# Mutating a nanobody against a DksA/TraR zinc finger protein

The target is a zinc finger DksA/TraR C4-type domain-containing protein from Actinomycetota.

Target sequence: MLDEATLSRLRSALEEQRENLRKEISEHGADPDSDEVQLDIERGFSDSAHSTAERSRLLSVVRALRSNLRDVERALAKIQLGTYGTCESCGRPISVERLEAIPWALLCIDCKRKGMAR

Starting nanobody, numbered sequentially along its chain: QVQLVESGGGLVQAGGSLRLSCAASGFTSGNYAMAWFRRAPGKEREFVAAIFWDGGSTYYTDSVKGRFTISRDHAKNTVSLQMNSLRPEDTAVYYCARVDLYPSGGGGPSRTYWGQGTRVTVSA

Predicted structure:
């Protein structure tokens, strides 16, 4: 249950994070609008002298950036739906402290721990 | 021209089932969510269910969990809501909604598009 001022700050933080992640993905030569991480990186680096190990590391970085971007965009969509701050697994509120630390959190801390065990 | 068209509403007895469908047309590609909302007489529109663009992520309001299932068909650009074990309190106009996020770092806000609604009446 977030007041309007807190929600406004969190929305702004999410929008900023979204733009930063999109920029970082582009700087690694990948398309931030694409789900095809491997293909984008292969095209972006096919003309460079990257080793197989370097390409594997870059793919891992881009996948992590895209995973974070997916969570950020889902959080923004939930703000539009009116469901932001509700745990996707159990339906209980995500603590304000957790959301201020991780605005793109989709699970409360209890469900996050259970998801890591699963 | 963007359009959301709901169908499948009607009158059903408590305990029965209905399947709502929403056909989406005229939208460009991008990250979006599809959702169902409902408005009961004298109440504000409330969230029912959503399905996200990754295809596997769904989310439901607590009062419908286990009874309602949202699904989508990418090829037909449709989203459906299977409603089982219906109760009189499920009586409402059901609206299909689409939430588009901005596809690039450009300047427009996220947008929510609404259908015109389909009426569901659950008799005791």
């Amino acid at each position: 249950m977030l007041d309007e001022a807190t929600l406004s700050r969190l929305r702004s933080a999410l929008e900023e994070q979204r733009e930063n992640l999109r920029k970082e993905i582009s700087e690694h030569g990948a398309d931030p609008d694409s789900d095809e991480v491997q293909l984008d990186i292969e095209r972006g680096f096919s003309d460079s002298a990257h080793s197989t190990a370097e390409r594997s590391r870059l793919l891992s970085v881009v996948r992590a950036l895209r995973s974070n971007l997916r969570d950020v965009e889902r959080a923004l969509a939930k703000i539009q739906l009116g469901t932001y701050g509700t745990c996707e697994s159990c339906g209980r509120p995500i603590s304000v402290e957790r959301l201020e630390a991780i605005p793109w959190a989709l699970l409360c801390i209890d469900c996050k721990r259970k998801g890591m065990a699963r | 021209q963007v359009q959301l068209v709901e169908s499948g509403g009607g009158l059903v007895q408590a305990g029965g089932s209905l399947r709502l469908s929403c056909a989406a047309s005229g939208f460009t590609s991008g990250n979006y969510a599809m959702a169902w909302f409902r408005r009961a007489p004298g109440k504000e529109r409330e969230f029912v269910a959503a399905i996200f663009w990754d295809g596997g992520s769904t989310y439901y309001t607590d009062s419908v969990k286990g009874r309602f299932t949202i699904s989508r068909d990418h090829a037909k650009n449709t989203v459906s809501l299977q409603m089982n074990s219906l109760r009189p309190e499920d009586t409402a106009v059901y609206y299909c909604a689409r939430v588009d996020l901005y596809p690039s770092g450009g300047g427009g806000p996220s947008r929510t598009y609404w259908g015109q609604g389909t009426r569901v009446t659950v008799s005791a």

All structures and outcomes here are computed, so every verdict on binding is a prediction rather than a measurement.

## A35->I, Y59->D and P103->N

What happens when all three of the binder's CDR loops change at once?

Result: The combination is predicted to be strongly deleterious, and no reliable binding arrangement emerges. Binder Y59 originally rests against target T83, T86 and E88, while the other two positions hardly reach the target. Aspartate may be repelled by E88, but no single mutation can be blamed.

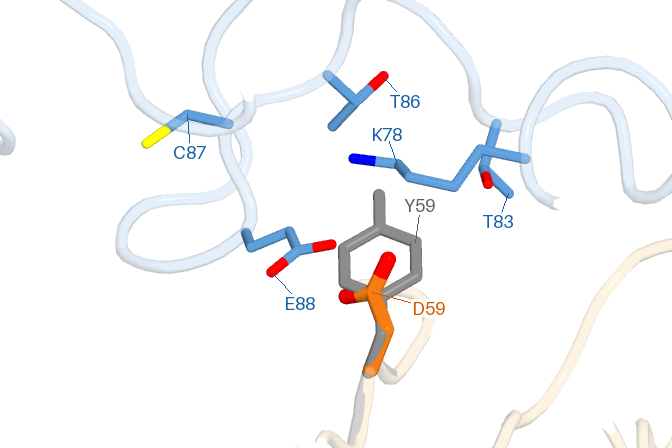
Y59->D overlaid on the baseline pose, with the old side chain gray, the new one orange and target residues, including T83, T86 and E88, blue. In every panel, a dashed line is a polar contact in that particular model; the text counts only contacts that most of the models share.

## A33->I

How does a larger hydrophobic side chain fare in CDR1?

Result: It is predicted to be deleterious. Isoleucine reaches target A77, where alanine has no steady contact. However, binder V99 loses target L81, and a hydrogen bond to target Q80 passes from binder T112 to S110. The added bulk may unsettle its neighbors in this pose.

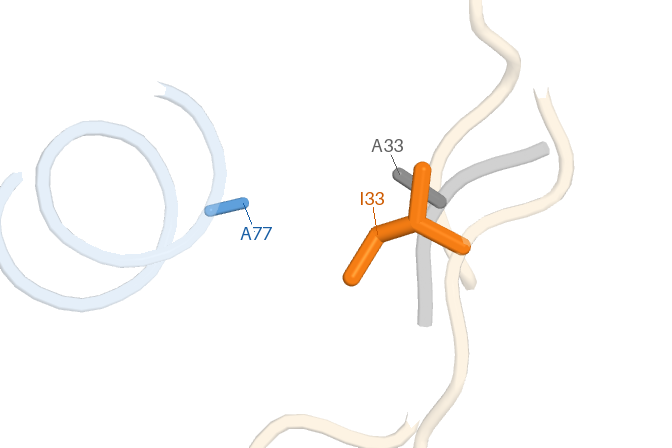
A33->I beside target A77.

## W53->D

Can aspartate stand in for the CDR2 tryptophan?

Result: The prediction is strongly deleterious, with no dependable pose. Binder W53 lies against target E73 and A77, so aspartate probably gives up a broad packing surface while bringing negative charge near a glutamate.

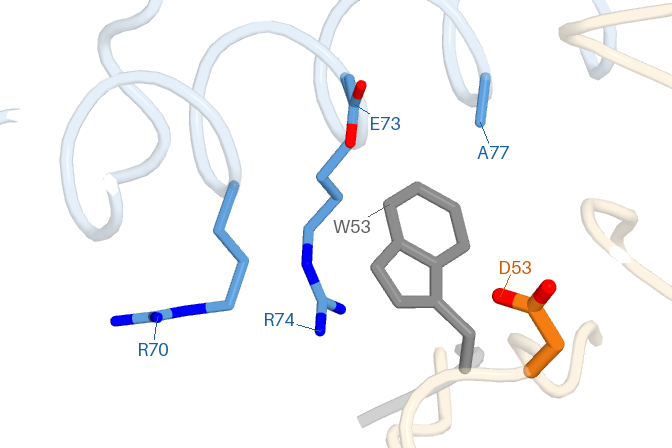
W53->D with target R70, E73, R74 and A77.

## Y59->R

What does a positive charge do at this CDR2 position?

Result: Arginine is predicted to be deleterious. It hydrogen bonds to target T86, but forfeits the tyrosine's packing across target T83, T86 and E88 and forms no salt bridge. A flat ring seems to suit this target loop better.

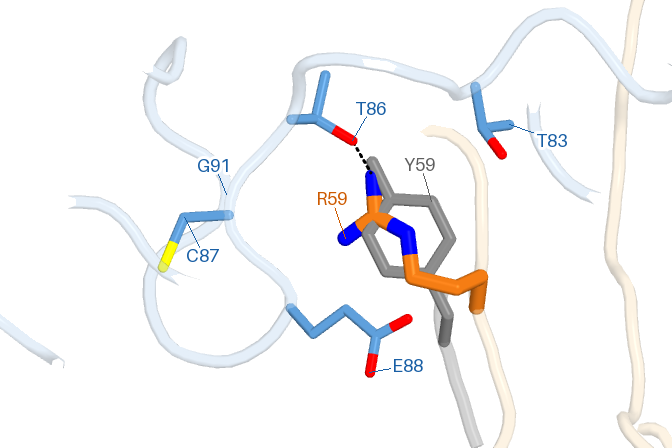
Y59->R near target T83, T86 and E88.

## P103->Y

Does it matter if the proline at this CDR3 position becomes tyrosine?

Result: This mutation is predicted to be deleterious. Proline only grazes target R18, and tyrosine finds no lasting partner. The contacts do not explain the outcome, though proline's rigidity may help shape the loop.

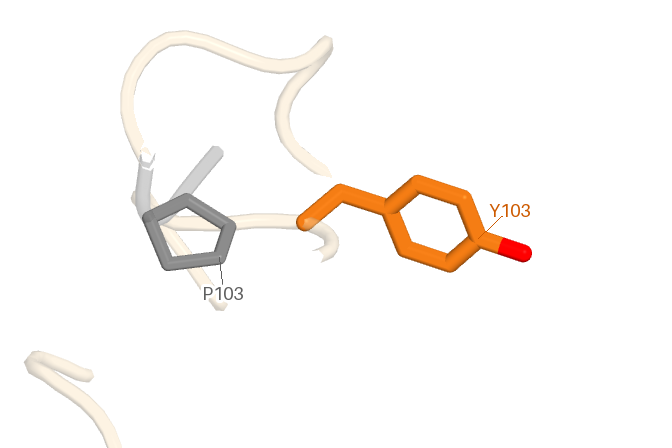
P103->Y with the old binder overlaid on the new pose and no target residue close enough to draw.

## F52->Y, G55->D and S104->R

What follows from adding a hydroxyl and an acid to CDR2, and an arginine to CDR3?

Result: Together they are predicted to be beneficial, and this design replaces the starting nanobody as the baseline. Binder F52 touches target R74, A77, K78 and L81, whereas Y52 keeps R74 and hydrogen bonds to target E88. Binder D55 forms salt bridges with target R70 and R74, where glycine has no steady contact. Binder R104 trades serine's faint contacts for a hydrogen bond to the backbone of target D33.

The pose shifts: binder Y59 gains a hydrogen bond to target T83, while binder N31 and L101 lose contacts. Pairing an acid with two arginines plausibly helps, but the individual contributions are not separated.

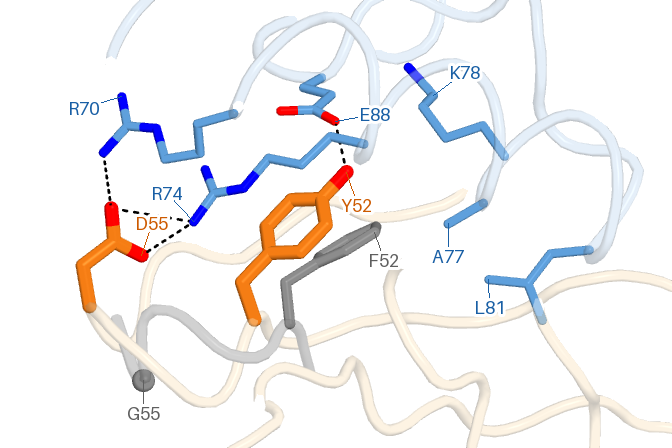
F52->Y and G55->D with target residues including R70, R74 and E88.

## A33->I on the new baseline

How does isoleucine at binder position 33 fare now?

Result: This time it is predicted to be beneficial, and it joins the baseline. Alanine still has no steady partner, but isoleucine meets both target A77 and L81. Binder A35, F47 and D62 also gain contacts with target L81, T86 and R92, respectively. The shifted pose probably makes room, illustrating how a mutation's value depends on its surroundings.

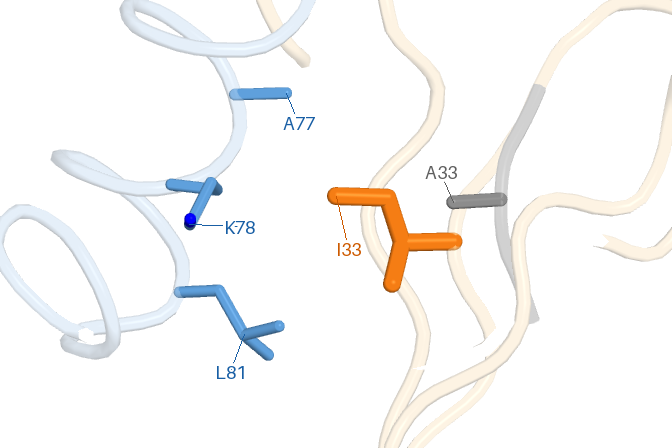
A33->I with target A77, K78 and L81.

## A97->W

What does tryptophan do at the base of CDR3?

Result: It is predicted to be strongly deleterious, and the binder cannot be placed reliably. The original alanine just brushes target L81. A light contact need not mean spare room, and the large ring probably does not fit.

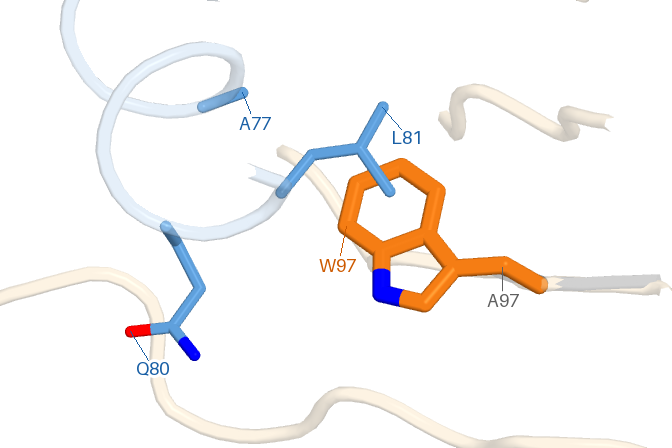
A97->W overlaid on the baseline pose near target A77, Q80 and L81.

## Y102->F

Does this CDR3 tyrosine need its hydroxyl?

Result: Removing it is predicted to be neutral, and the baseline keeps tyrosine. Both rings lie against target R18, E73 and L76, suggesting that the ring does the work. Elsewhere, binder K65 loses its packing against target S89 at no evident cost.

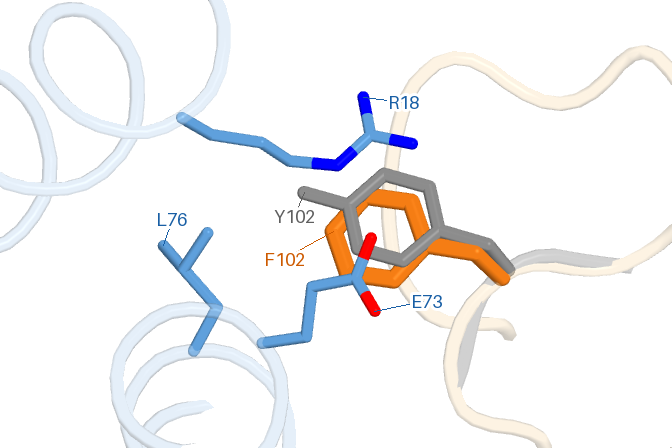
Y102->F with target R18, E73 and L76.

## V99->L

What difference does one more carbon make at this CDR3 position?

Result: Leucine is predicted to be deleterious. Like valine, it contacts target A77, Q80 and L81, but binder I33, A35 and L101 lose target A77, L81 and R74, respectively. Despite new contacts from binder R104 and S110, the longer side chain appears to disturb a snug hydrophobic cluster.

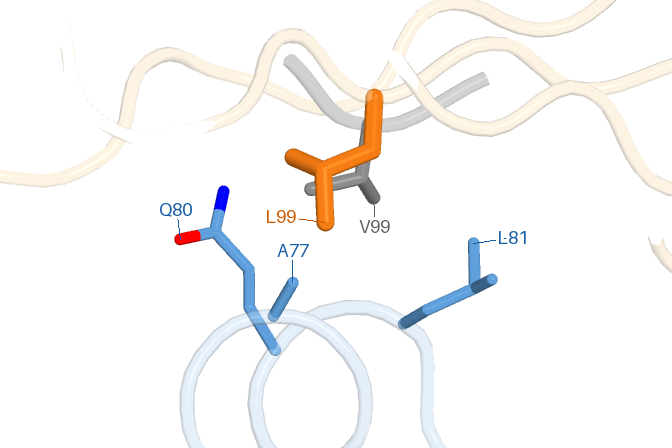
V99->L with target A77, Q80 and L81.

## I33->F, V99->W and Y102->V

What if the binder gains two aromatic side chains and gives up another?

Result: The design is predicted to be strongly deleterious and yields no trustworthy pose. In the baseline, binder I33 and V99 share target A77 and L81, while binder Y102 covers target R18, E73 and L76. Crowding at the first patch, lost coverage at the second, or both could be responsible.

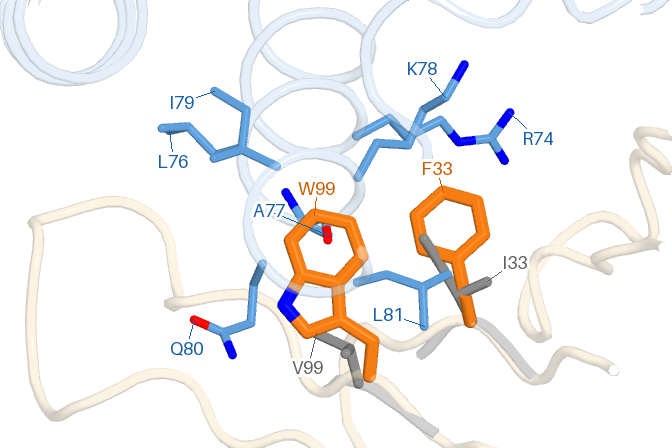
V99->W and I33->F overlaid on the baseline pose near target A77, Q80 and L81.

## I33->M, T58->Y and V99->F

How does the binder respond to a flexible methionine and two new rings?

Result: The predicted effect is strongly deleterious. Binder M33 keeps target L81 but loses A77, binder F99 retains valine's partners, and position 58 still only skims target E88. Binder A35, F47 and K65 lose packing, although R104 and S110 gain hydrogen bonds. Extra bulk around target L81 is a plausible but unisolated cause.

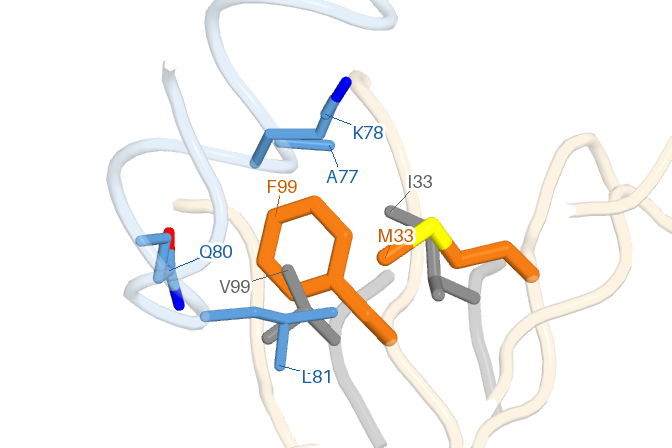
V99->F and I33->M with target A77, K78, Q80 and L81.

## Y52->E

How does another acid fare in CDR2, near the target's arginines?

Result: Glutamate is predicted to be strongly deleterious, leaving no convincing pose. Binder Y52 leans on target R74 and hydrogen bonds to target E88. Glutamate removes both ring and hydrogen bond donor, and may repel E88.

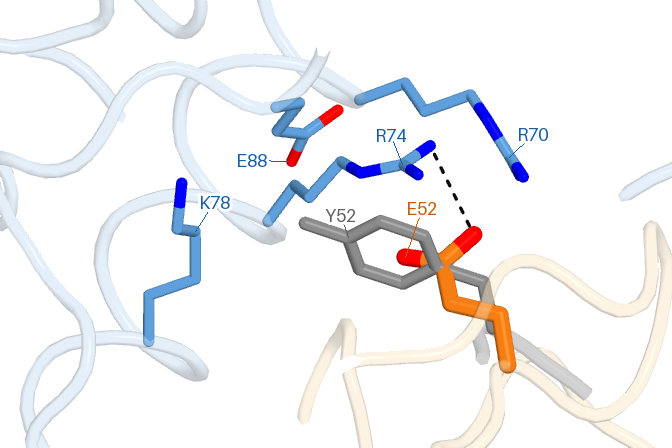
Y52->E with target R70, R74, K78 and E88.

## D54->E

Does the length of this CDR2 acid matter?

Result: Lengthening it is predicted to be neutral, and aspartate stays in the baseline. Binder D54 forms a salt bridge with target R74, whereas glutamate sits near the like charge of target D35. Binder D55 also loses its bridge to target R70. These changes look unfavorable, so the contacts do not explain the tolerance.

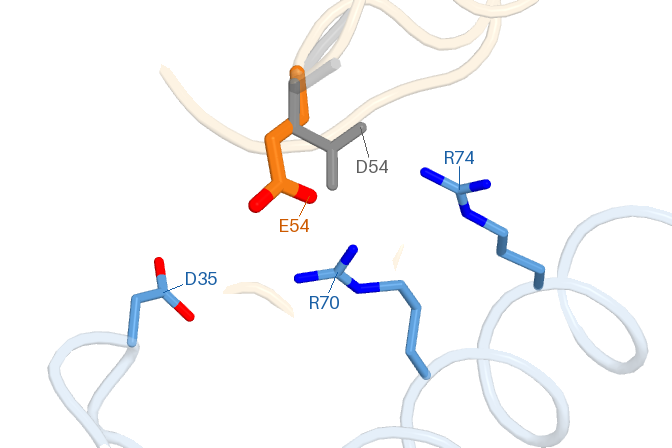
D54->E with target D35, R70 and R74.

## V99->I, L101->N and T112->S

What comes of two conservative CDR3 mutations alongside a polar replacement for leucine?

Result: The set is predicted to be deleterious, so the baseline stands. Binder I99 keeps target Q80 and L81 but loses A77. Binder L101 spans target E73, R74 and A77, while asparagine scarcely reaches A77. Serine lacks threonine's hydrogen bonds to target Q80, and binder P109 loses its packing too. New polar contacts from binder P103 and R104 apparently cannot offset these combined losses along the helix.

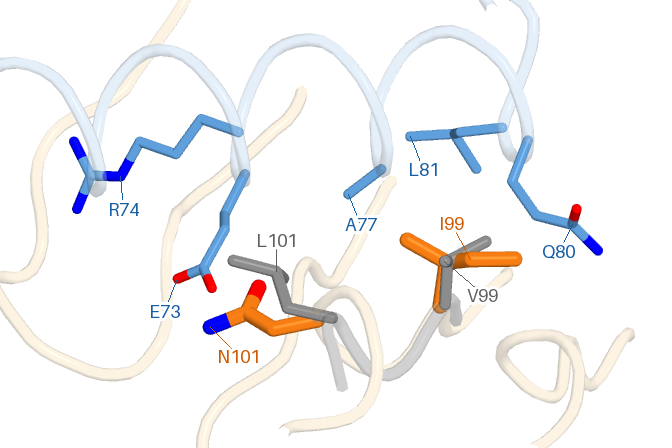
V99->I and L101->N with target E73, R74, A77, Q80 and L81.

## What the predictions favor

The best design carries A33->I, F52->Y, G55->D and S104->R, and is predicted to bind far better than the starting nanobody.

Final sequence: QVQLVESGGGLVQAGGSLRLSCAASGFTSGNYIMAWFRRAPGKEREFVAAIYWDDGSTYYTDSVKGRFTISRDHAKNTVSLQMNSLRPEDTAVYYCARVDLYPRGGGGPSRTYWGQGTRVTVSA

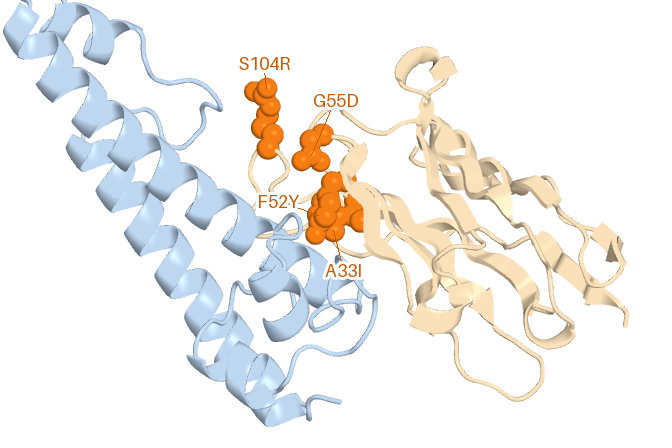
The final complex, with the target pale blue, the binder pale orange and the side chains that differ from the start as orange spheres.

The predictions favor closely fitted hydrophobic side chains around target A77 and L81: valine at binder position 99, alanine at 97, and isoleucine at 33, which helps only after the mutations at 52, 55 and 104. Along the same helix, the best model has binder L101, an aromatic ring at 102, and T112 hydrogen bonding to target Q80.

In CDR2, they favor acids at binder 54 and 55 near target R70 and R74, together with aromatic Y52, W53 and Y59. They disfavor replacing those rings with the charged residues tried, enlarging binder positions 97 or 99, and exchanging binder P103 for tyrosine.